The target was a DUF2188 domain-containing protein from Pseudomonadaceae: MWDESLTKRYHVSFVRDGREFEFEAEDESMSEARAWSHVARHLHIPTHDLRGYQKRYHTIRRNVEAHNVQDVSFRAVGAGD

The starting antibody Fv, numbered sequentially along each chain, was: VH: QVQLQESGPGLVKPSETLSLTCTVSGFSMSDADIHWVRQAPGKGLEWLGVIDSEGDSDYNTPFTSRLTISVDTSKNQFSLKLSSVTAADTAVYYCARADGSYLDHWGQGTLVTVSS VL: EIVLTQSPDFQSVTPKEKVTITCRASQSVRKYLHWYQQKPDQSPKLLIKHASTLLSGIPSRFSGSGSGTDFTLTINSLEAEDAATYYCQQGESSRITFGQGTKLEIK

Folding the sequences together gives this model.
């Protein structure tokens, strides 16, 4: 059962073509793997194969990096703001 | 609480197939990749391969002809099979959960000895 | 294959002294270099991720630095419980690799 009280907000940051970007994402928790998936979704890069299964971490990271993205990071909303 | 537990026979005869399972709990299998790593007695860590909950896998090059890693999500289990074993395959075998590029939780390891 | 070479292979150390262990990668791994501690008869334990980020619960005497190809793990004031083997691991490639290990013993 999905529960909105368990989701948290995060600032997710990345560099693309030498420029810095940041957006907010919601998730139950954040991790290196989830941050790259959030960046992929933010940039409309597929995170699932044609059968609907989520791709492995390095596959997602490689596909995102192919769009000149690097330096993905995150912090909780309110931390260090 | 994230937990990983390897299990399997401790002794395997040369030329036979080594079979291990890794039972996991405390996290969603869809959110994590599982790696297999082994360590021969007194030696360093050797990466064997990786698999996700959908069965997508990759293997270390020397093992591509002998190693199969698989998953059964209904049992919360990952499995490893290594065929045609020799004494060089004697090692402690670990499964570990990856958070992206690093392995944040490891099983306790299980020793497999290849001996006549 | 990305080869990680650690130095030294072995070091006997007096408590309270500073210990430095290096890891050199055969090609850039950017920040995707991680450090593990393995005590005898135990599983490896992640100490530092992304070159310099300490995991929760790891004593502050541990620190890491570096990027690209040259990385350092430092123990500022060695304690007896730090006797262990230390491994670096790169996650730049999906085919991860480990350094050969550095064993620390107490004099």
């Amino acid at each position: 059962m999905w529960d909105e009280s368990l989701t948290k907000r995060y600032h997710v940051s990345f560099v693309r073509d030498g420029r810095e970007f940041e957006f907010e994402a919601e998730d139950e928790s954040m991790s290196e793997a989830r941050a790259w998936s959030h960046v992929a979704r933010h940039l409309h890069i597929p995170t699932h194969d044609l059968r609907g299964y989520q791709k492995r971490y390095h596959t997602i990271r490689r596909n995102v990096e192919a769009h000149n993205v690097q330096d993905v990071s995150f912090r909780a909303v309110g931390a260090g703001d | 609480q994230v937990q990983l537990q390897e299990s399997g026979p401790g002794l395997v005869k040369p030329s036979e197939t080594l079979s291990l399972t890794c039972t996991v709990s405390g996290f969603s299998m869809s959110d994590a990749d599982i790696h297999w790593v082994r360590q021969a007695p007194g030696k360093g860590l050797e990466w064997l391969g990786v698999i996700d909950s959908e069965g997508d896998s990759d293997y270390n090059t020397p093992f591509t002809s002998r190693l199969t890693i698989s998953v059964d999500t209904s049992k919360n289990q990952f499995s490893l099979k290594l065929s045609s074993v020799t004494a060089a395959d004697t090692a402690v075998y670990y499964c570990a959960r990856a958070d992206g590029s690093y392995l944040d939780h490891w099983g306790q390891g299980t020793l497999v000895t290849v001996s006549s | 294959e990305i080869v990680l070479t650690q130095s030294p292979d072995f070091q006997s150390v007096t408590p309270k002294e500073k210990v430095t262990i290096t890891c050199r990668a055969s090609q850039s791994v950017r920040k995707y270099l991680h450090w593990y501690q393995q005590k005898p008869d135990q599983s490896p334990k992640l100490l530092i991720k992304h070159a310099s980020t300490l995991l929760s619960g790891i004593p502050s005497r541990f620190s890491g630095s570096g990027s690209g190809t040259d990385f350092t793990l430092t123990i500022n004031s060695l304690e007896a419980e730090d006797a262990a083997t230390y491994y670096c691991q790169q996650g730049e490639s999906s085919r991860i690799t480990f350094g050969q290990g550095t064993k620390l013993e107490i004099k």

Every structure and binding effect here was computed, not measured.

## Round 1

We began with heavy-chain S101H + light-chain Y32H. The serine hydrogen-bonded to target Glu32 and leaned on Tyr57, while the tyrosine rested against target Arg61. Adding these mutations was predicted to make binding far weaker. No reliable complex emerged, so I could only suspect that the histidines disturbed those contacts.

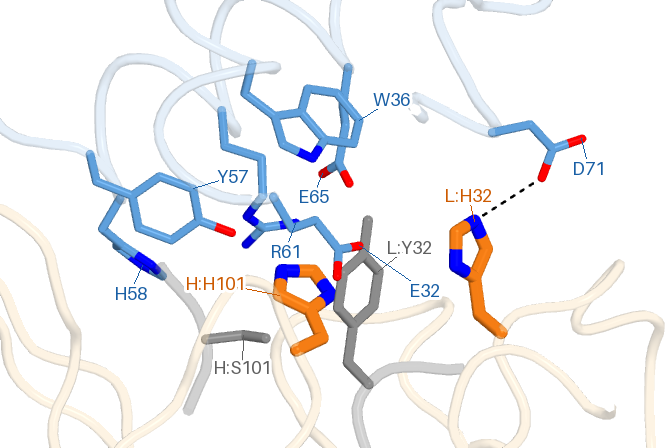
Heavy-chain S101H + light-chain Y32H near target Glu32, Tyr57 and Arg61, with old side chains gray, new ones orange and target residues blue. In every panel, a dashed line is a polar contact in that particular model; some don't hold up in repeat predictions, and the text doesn't count them.

## Round 2

Next came heavy-chain G100H + light-chain R30E. The glycine grazed target Glu32, Ala33, Tyr57 and His58; the arginine salt-bridged target Glu65, close to the like-charged Arg61. With both mutations present, the modelled hold loosened sharply. The binding mode was unresolved, though a glutamate facing target Glu65 could have turned attraction into repulsion.

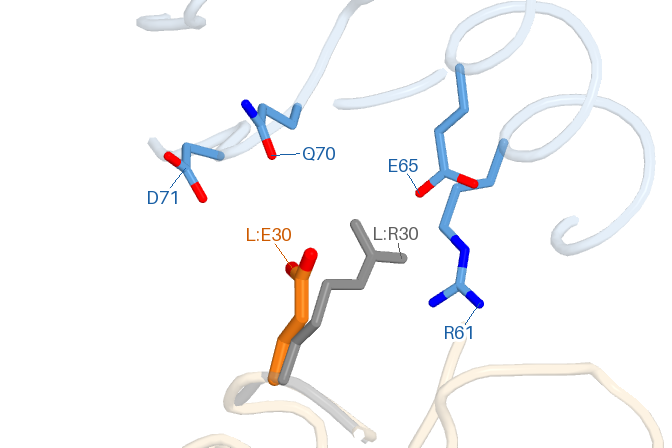
Light-chain R30E, overlaid on the earlier pose, near target Arg61 and Glu65.

## Round 3

Heavy-chain D33M + S101Y replaced an aspartate that touched target Arg56 and bonded to the Tyr57 backbone, along with the serine beside target Glu32. Checked in silico, the pair looked like a major downgrade. Lost side-chain hydrogen bonds were a plausible cause, but no trustworthy structure confirmed it.

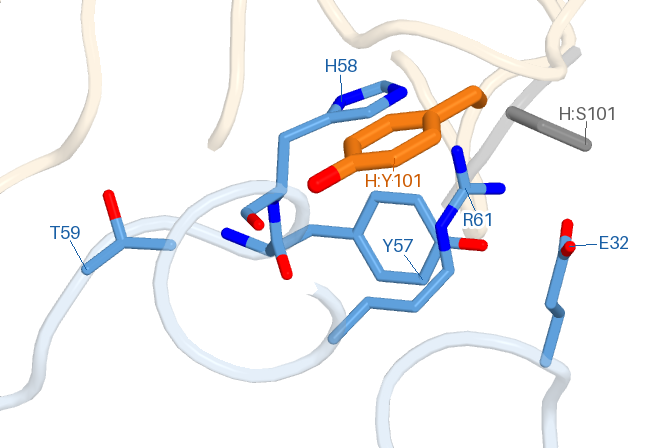
Heavy-chain S101Y, overlaid on the earlier pose, near target Glu32 and Tyr57.

## Round 4

This round combined heavy-chain S57G + G100P with light-chain R30S + S93L. Both heavy-chain residues only skimmed the target; the light-chain arginine paired with target Glu65, and the serine's backbone bonded to target His58. After these mutations, the antibody was expected to bind far more loosely. It found no convincing placement, leaving the culprit unknown.

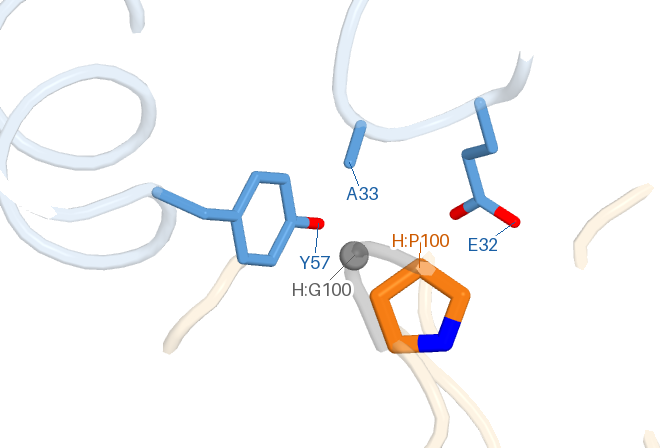
Heavy-chain G100P near target Glu32, Ala33 and Tyr57.

## Round 5

Then came heavy-chain D99E + G100D + S101G + light-chain S94D. Heavy-chain Asp99 hydrogen-bonded to target Ser31 and the backbone of Glu32 and Ala33. Its two loop neighbours also met target Glu32, while light-chain Ser94 touched target His58. The resulting antibody was predicted to grip far less firmly than the incumbent, still the starting design. The geometry was uncertain, but extra negative charge near target Glu32 may have hurt.

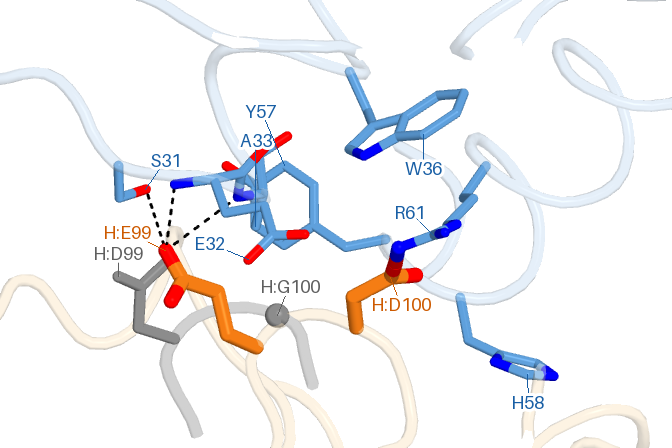
Heavy-chain D99E + G100D near target Ser31, Glu32 and Ala33.

## Round 6

Heavy-chain D31G + D99S removed two aspartates, one salt-bridged to target Arg34, the other bonded to target Ser31, Glu32 and Ala33. My reading of the prediction was that binding strengthened, and this became the incumbent.

Heavy-chain Ser99 now used its own backbone to bond to the backbone of target Glu32 and Ala33. Heavy-chain Gly31 merely brushed target Ala33 and Gln54, and heavy-chain Asp33 stopped pressing on target Arg56. The salt bridge was apparently dispensable, but these contacts did not clearly explain the gain.

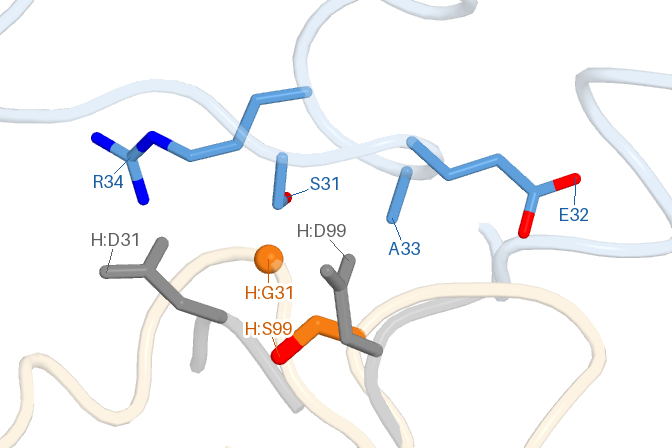
Heavy-chain D31G + D99S near target Ser31, Glu32, Ala33 and Arg34.

## Round 7

Heavy-chain G100N + light-chain S94Q put amides in place of the glycine skimming target Glu32, Ala33 and Tyr57 and the serine against target His58. Adding them was predicted to weaken binding greatly. Without a dependable complex, I could not say why.

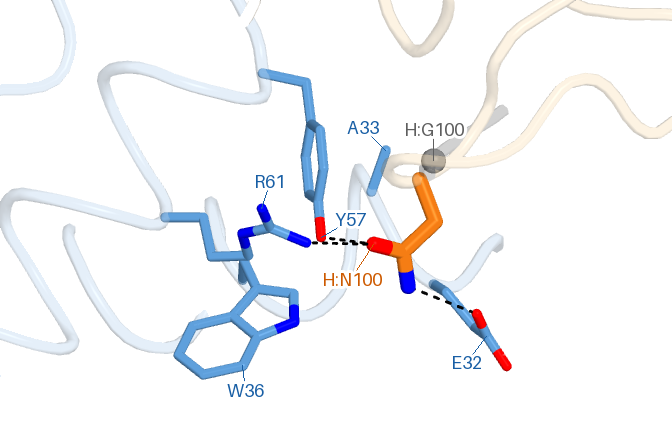
Heavy-chain G100N near target Glu32, Tyr57 and Arg61.

## Round 8

Heavy-chain G100L + S101L changed that same CDR-H3 glycine and the serine that bonded to target Glu32 and touched Tyr57. With both leucines present, the computed hold tightened, and the pair was carried forward.

The antibody shifted. Heavy-chain Leu100 nestled against target Glu32, Ala33, Tyr57 and Arg61, its backbone bonding to that arginine, while heavy-chain Leu101 lay against target His58. Heavy-chain Asp52 gained a salt bridge to target Arg56, and heavy-chain Tyr102 a hydrogen bond to target Glu32, although backbone bonds to target Ala33 and His58 disappeared. Fuller packing probably outweighed the losses, but neither leucine could be credited alone.

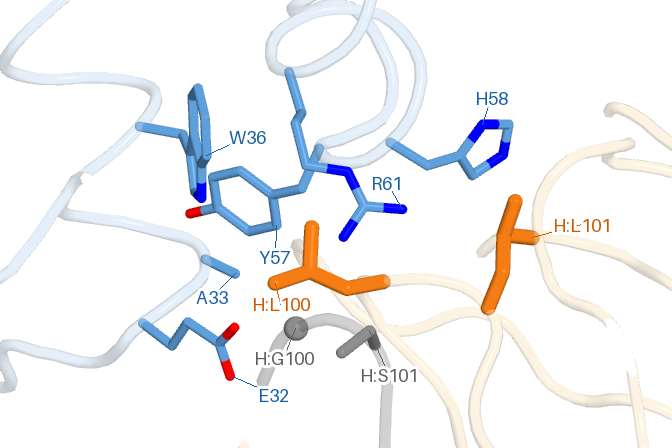
Heavy-chain G100L + S101L near target Glu32, Tyr57, His58 and Arg61.

## Round 9

Heavy-chain A98E + L100E + Y102P arrived with light-chain K31S. The alanine had no steady contact, the leucine sat between target Glu32 and Arg61, the tyrosine bonded to target Glu32, and the lysine grazed target Asp71. In silico, this looked like a severe downgrade. No clear arrangement emerged; perhaps the added acids repelled target Glu32, or proline distorted the loop.

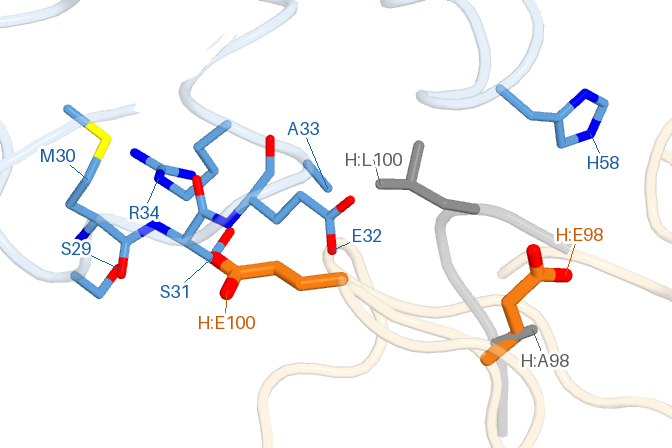
Heavy-chain A98E + L100E, overlaid on the earlier pose, near target Ser31, Glu32 and Ala33.

## Round 10

Here the mutations were heavy-chain S57P + S99D + L100N + light-chain S94Q. The leucine was well packed, but the serines made only glancing contacts: heavy-chain Ser57 with target Arg56, heavy-chain Ser99 with target Ala33, Tyr57 and His58, and light-chain Ser94 with target His58. Afterwards, the antibody was expected to bind more tightly, and it took over as incumbent.

The pose moved again. Heavy-chain Asn100 hydrogen-bonded to both target Glu32 and Arg61, as suits an amide that can donate and accept. The restored heavy-chain Asp99 bonded to the backbone of target Glu32 and Ala33, and the backbone of heavy-chain Pro57 to target Arg56. Light-chain Gln94 lay against target Arg56 and His58. Those same two amides had fared badly in round 7, so their value seemingly depended on the surrounding residues.

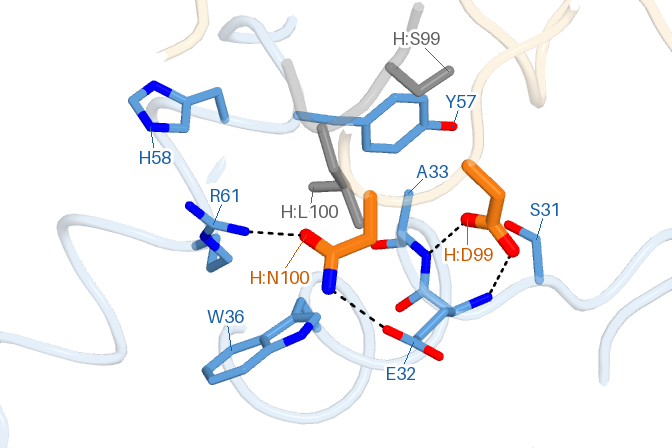
Heavy-chain S99D + L100N near target Ser31, Glu32, Ala33 and Arg61.

## Round 11

Heavy-chain D99M + light-chain Y32E replaced the restored aspartate and a tyrosine that touched target Arg61 and bonded to Glu65. This yielded a modelled grip far less firm than the incumbent's. The complex was poorly defined, but methionine lacks aspartate's hydrogen-bonding oxygens, and glutamate may have repelled target Glu65.

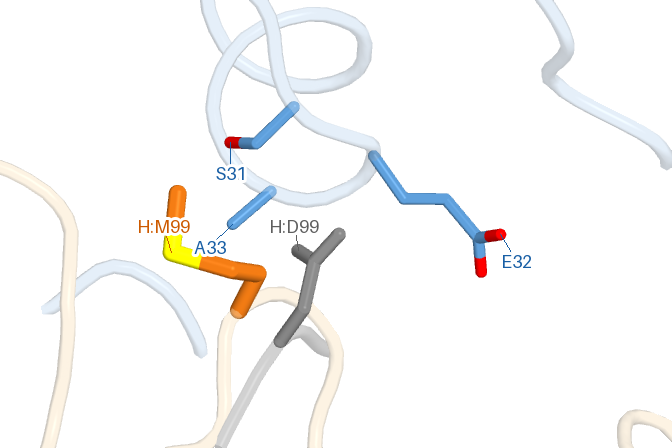
Heavy-chain D99M, overlaid on the earlier pose, near target Ser31, Glu32 and Ala33.

## Round 12

Heavy-chain S30T + D33P altered two CDR-H1 residues that only brushed target Tyr57. My guess from the computation was that binding weakened. The threonine grazed target Arg34 and Tyr57, the proline made no lasting contact, and heavy-chain Asp52 lost its salt bridge to target Arg56. That suggested an indirect cost, passed to the neighbouring loop.

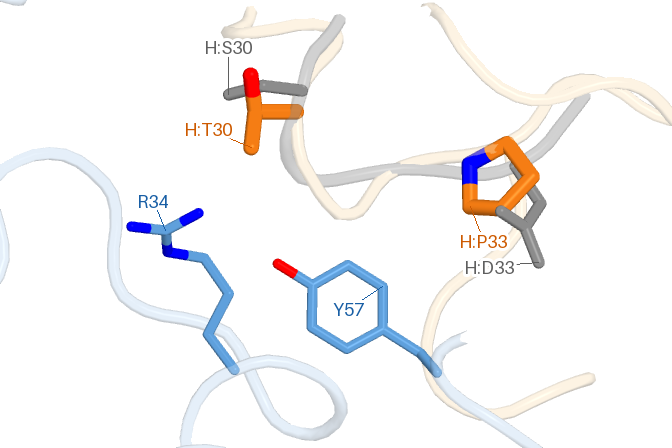
Heavy-chain S30T + D33P near target Arg34 and Tyr57.

## Round 13

Heavy-chain G31W + D99H put rings in place of the glycine near target Tyr57 and the aspartate against target Ser31 and Glu32. Adding them was expected to make binding much weaker. No credible pose resulted; either ring might have been too bulky.

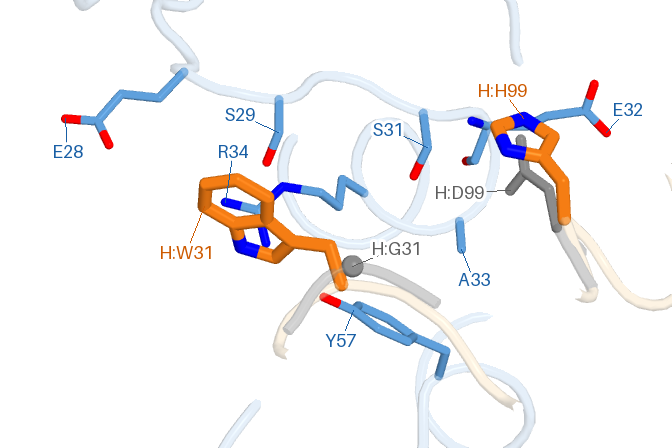
Heavy-chain G31W + D99H, overlaid on the earlier pose, near target Ser31, Glu32 and Tyr57.

## Round 14

Heavy-chain S30R + P57Q + D58Y + D99T spanned three loops. The serine skimmed target Tyr57, the proline bonded to target Arg56 while its neighbour grazed it, and heavy-chain Asp99 held the target backbone. With all four mutations present, the predicted hold slackened drastically. Lacking a reliable structure, I could not divide the blame.

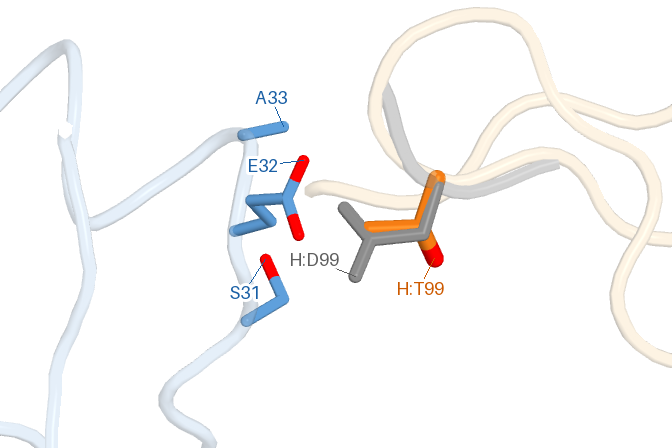
Heavy-chain D99T, overlaid on the earlier pose, near target Ser31, Glu32 and Ala33.

## Round 15

Heavy-chain G31F + D99N revisited the glycine by target Tyr57 and the aspartate bonded to target Glu32 and Ala33. Checked computationally, it looked like a steep downgrade. The pose was unsettled. Asparagine keeps aspartate's shape, so the missing charge may have mattered, but so might the phenylalanine.

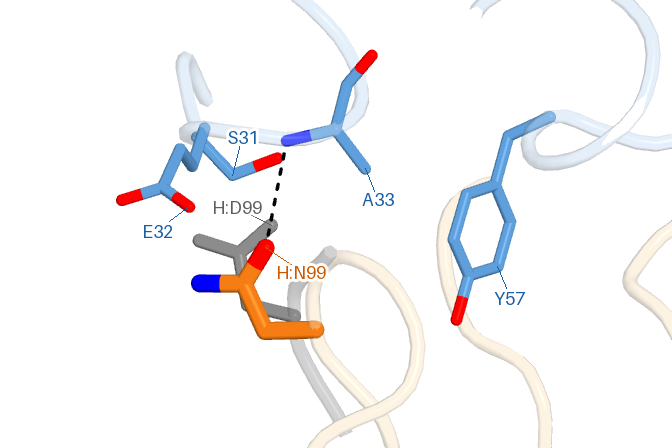
Heavy-chain D99N near target Ser31, Glu32 and Ala33.

## Round 16

Heavy-chain G31D + N100F + Y102L came with light-chain Q94D. The glycine brushed target Tyr57, the asparagine linked target Glu32 and Arg61, the tyrosine bonded to target Glu32, and the glutamine touched target Arg56 and His58. After these mutations, predicted binding was far looser. No firm model emerged, though losing two hydrogen-bond partners for target Glu32 was a plausible reason.

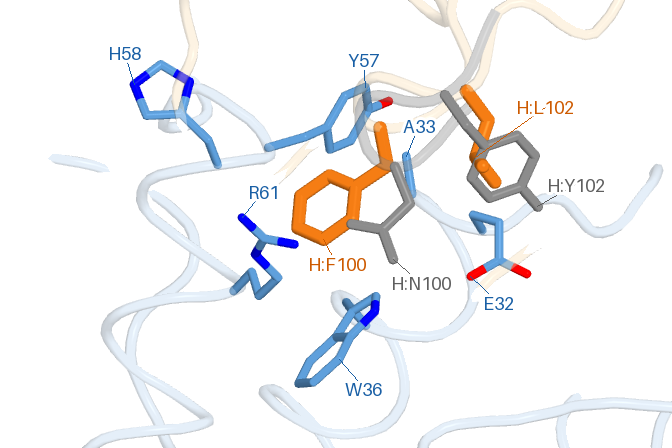
Heavy-chain N100F + Y102L near target Glu32, Trp36 and Arg61.

## Round 17

Heavy-chain N100F + light-chain Q94D changed just the asparagine between target Glu32 and Arg61 and the glutamine beside target Arg56 and His58. This gave an antibody computed to grip far less firmly than the incumbent.

The phenylalanine settled against target Trp36 and Arg61 without the asparagine's hydrogen bonds, and the aspartate kept only target His58. Light-chain His50 lost its packing against target Glu32, whose negative charge now lay close to heavy-chain Asp99. New salt bridges to target Arg56 and Asp71 apparently could not compensate.

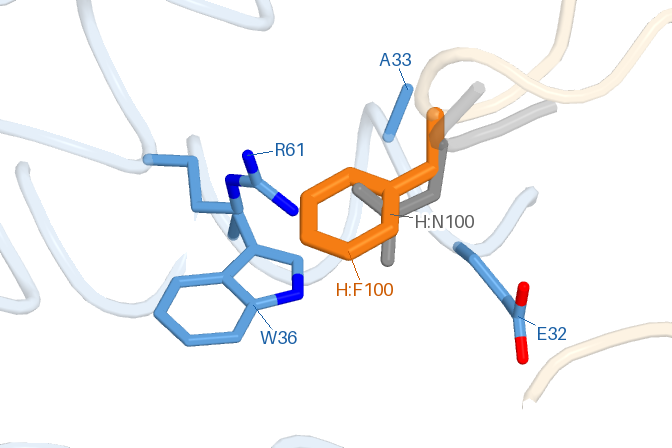
Heavy-chain N100F near target Glu32, Trp36 and Arg61.

## What the predictions favored

The best design came from round 10 and was predicted to bind far better than the start. It carried heavy-chain D31G + S57P + G100N + S101L + light-chain S94Q: VH: QVQLQESGPGLVKPSETLSLTCTVSGFSMSGADIHWVRQAPGKGLEWLGVIDSEGDPDYNTPFTSRLTISVDTSKNQFSLKLSSVTAADTAVYYCARADNLYLDHWGQGTLVTVSS VL: EIVLTQSPDFQSVTPKEKVTITCRASQSVRKYLHWYQQKPDQSPKLLIKHASTLLSGIPSRFSGSGSGTDFTLTINSLEAEDAATYYCQQGESQRITFGQGTKLEIK

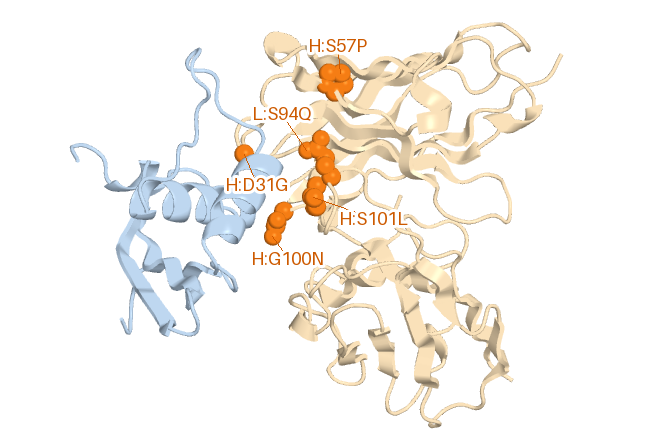
The final complex, with the target pale blue, the antibody pale orange and side chains that differ from the start as orange spheres.

The predictions favored surrounding the target's helical Glu32 with partners: hydrogen bonds from heavy-chain Asn100 and Tyr102 and light-chain His50, and a salt bridge from light-chain Lys49. Heavy-chain position 99 suited aspartate against the target backbone, although serine served earlier. At heavy-chain position 100, leucine or asparagine did well alongside heavy-chain Leu101, which covered target His58.

They also favored heavy-chain Asp52 and Asp56, the heavy-chain Pro57 backbone and light-chain Gln94 around target Arg56. Target Arg61 took backbone bonds from light-chain Gly91 and Glu92, while target Glu65 paired with light-chain Arg30 and Tyr32.

They disfavored designs with extra acids in CDR-H3, aromatic rings at heavy-chain positions 99 to 101, or acids facing target Glu65. Because mutations always came in groups, those warnings applied to combinations rather than single residues.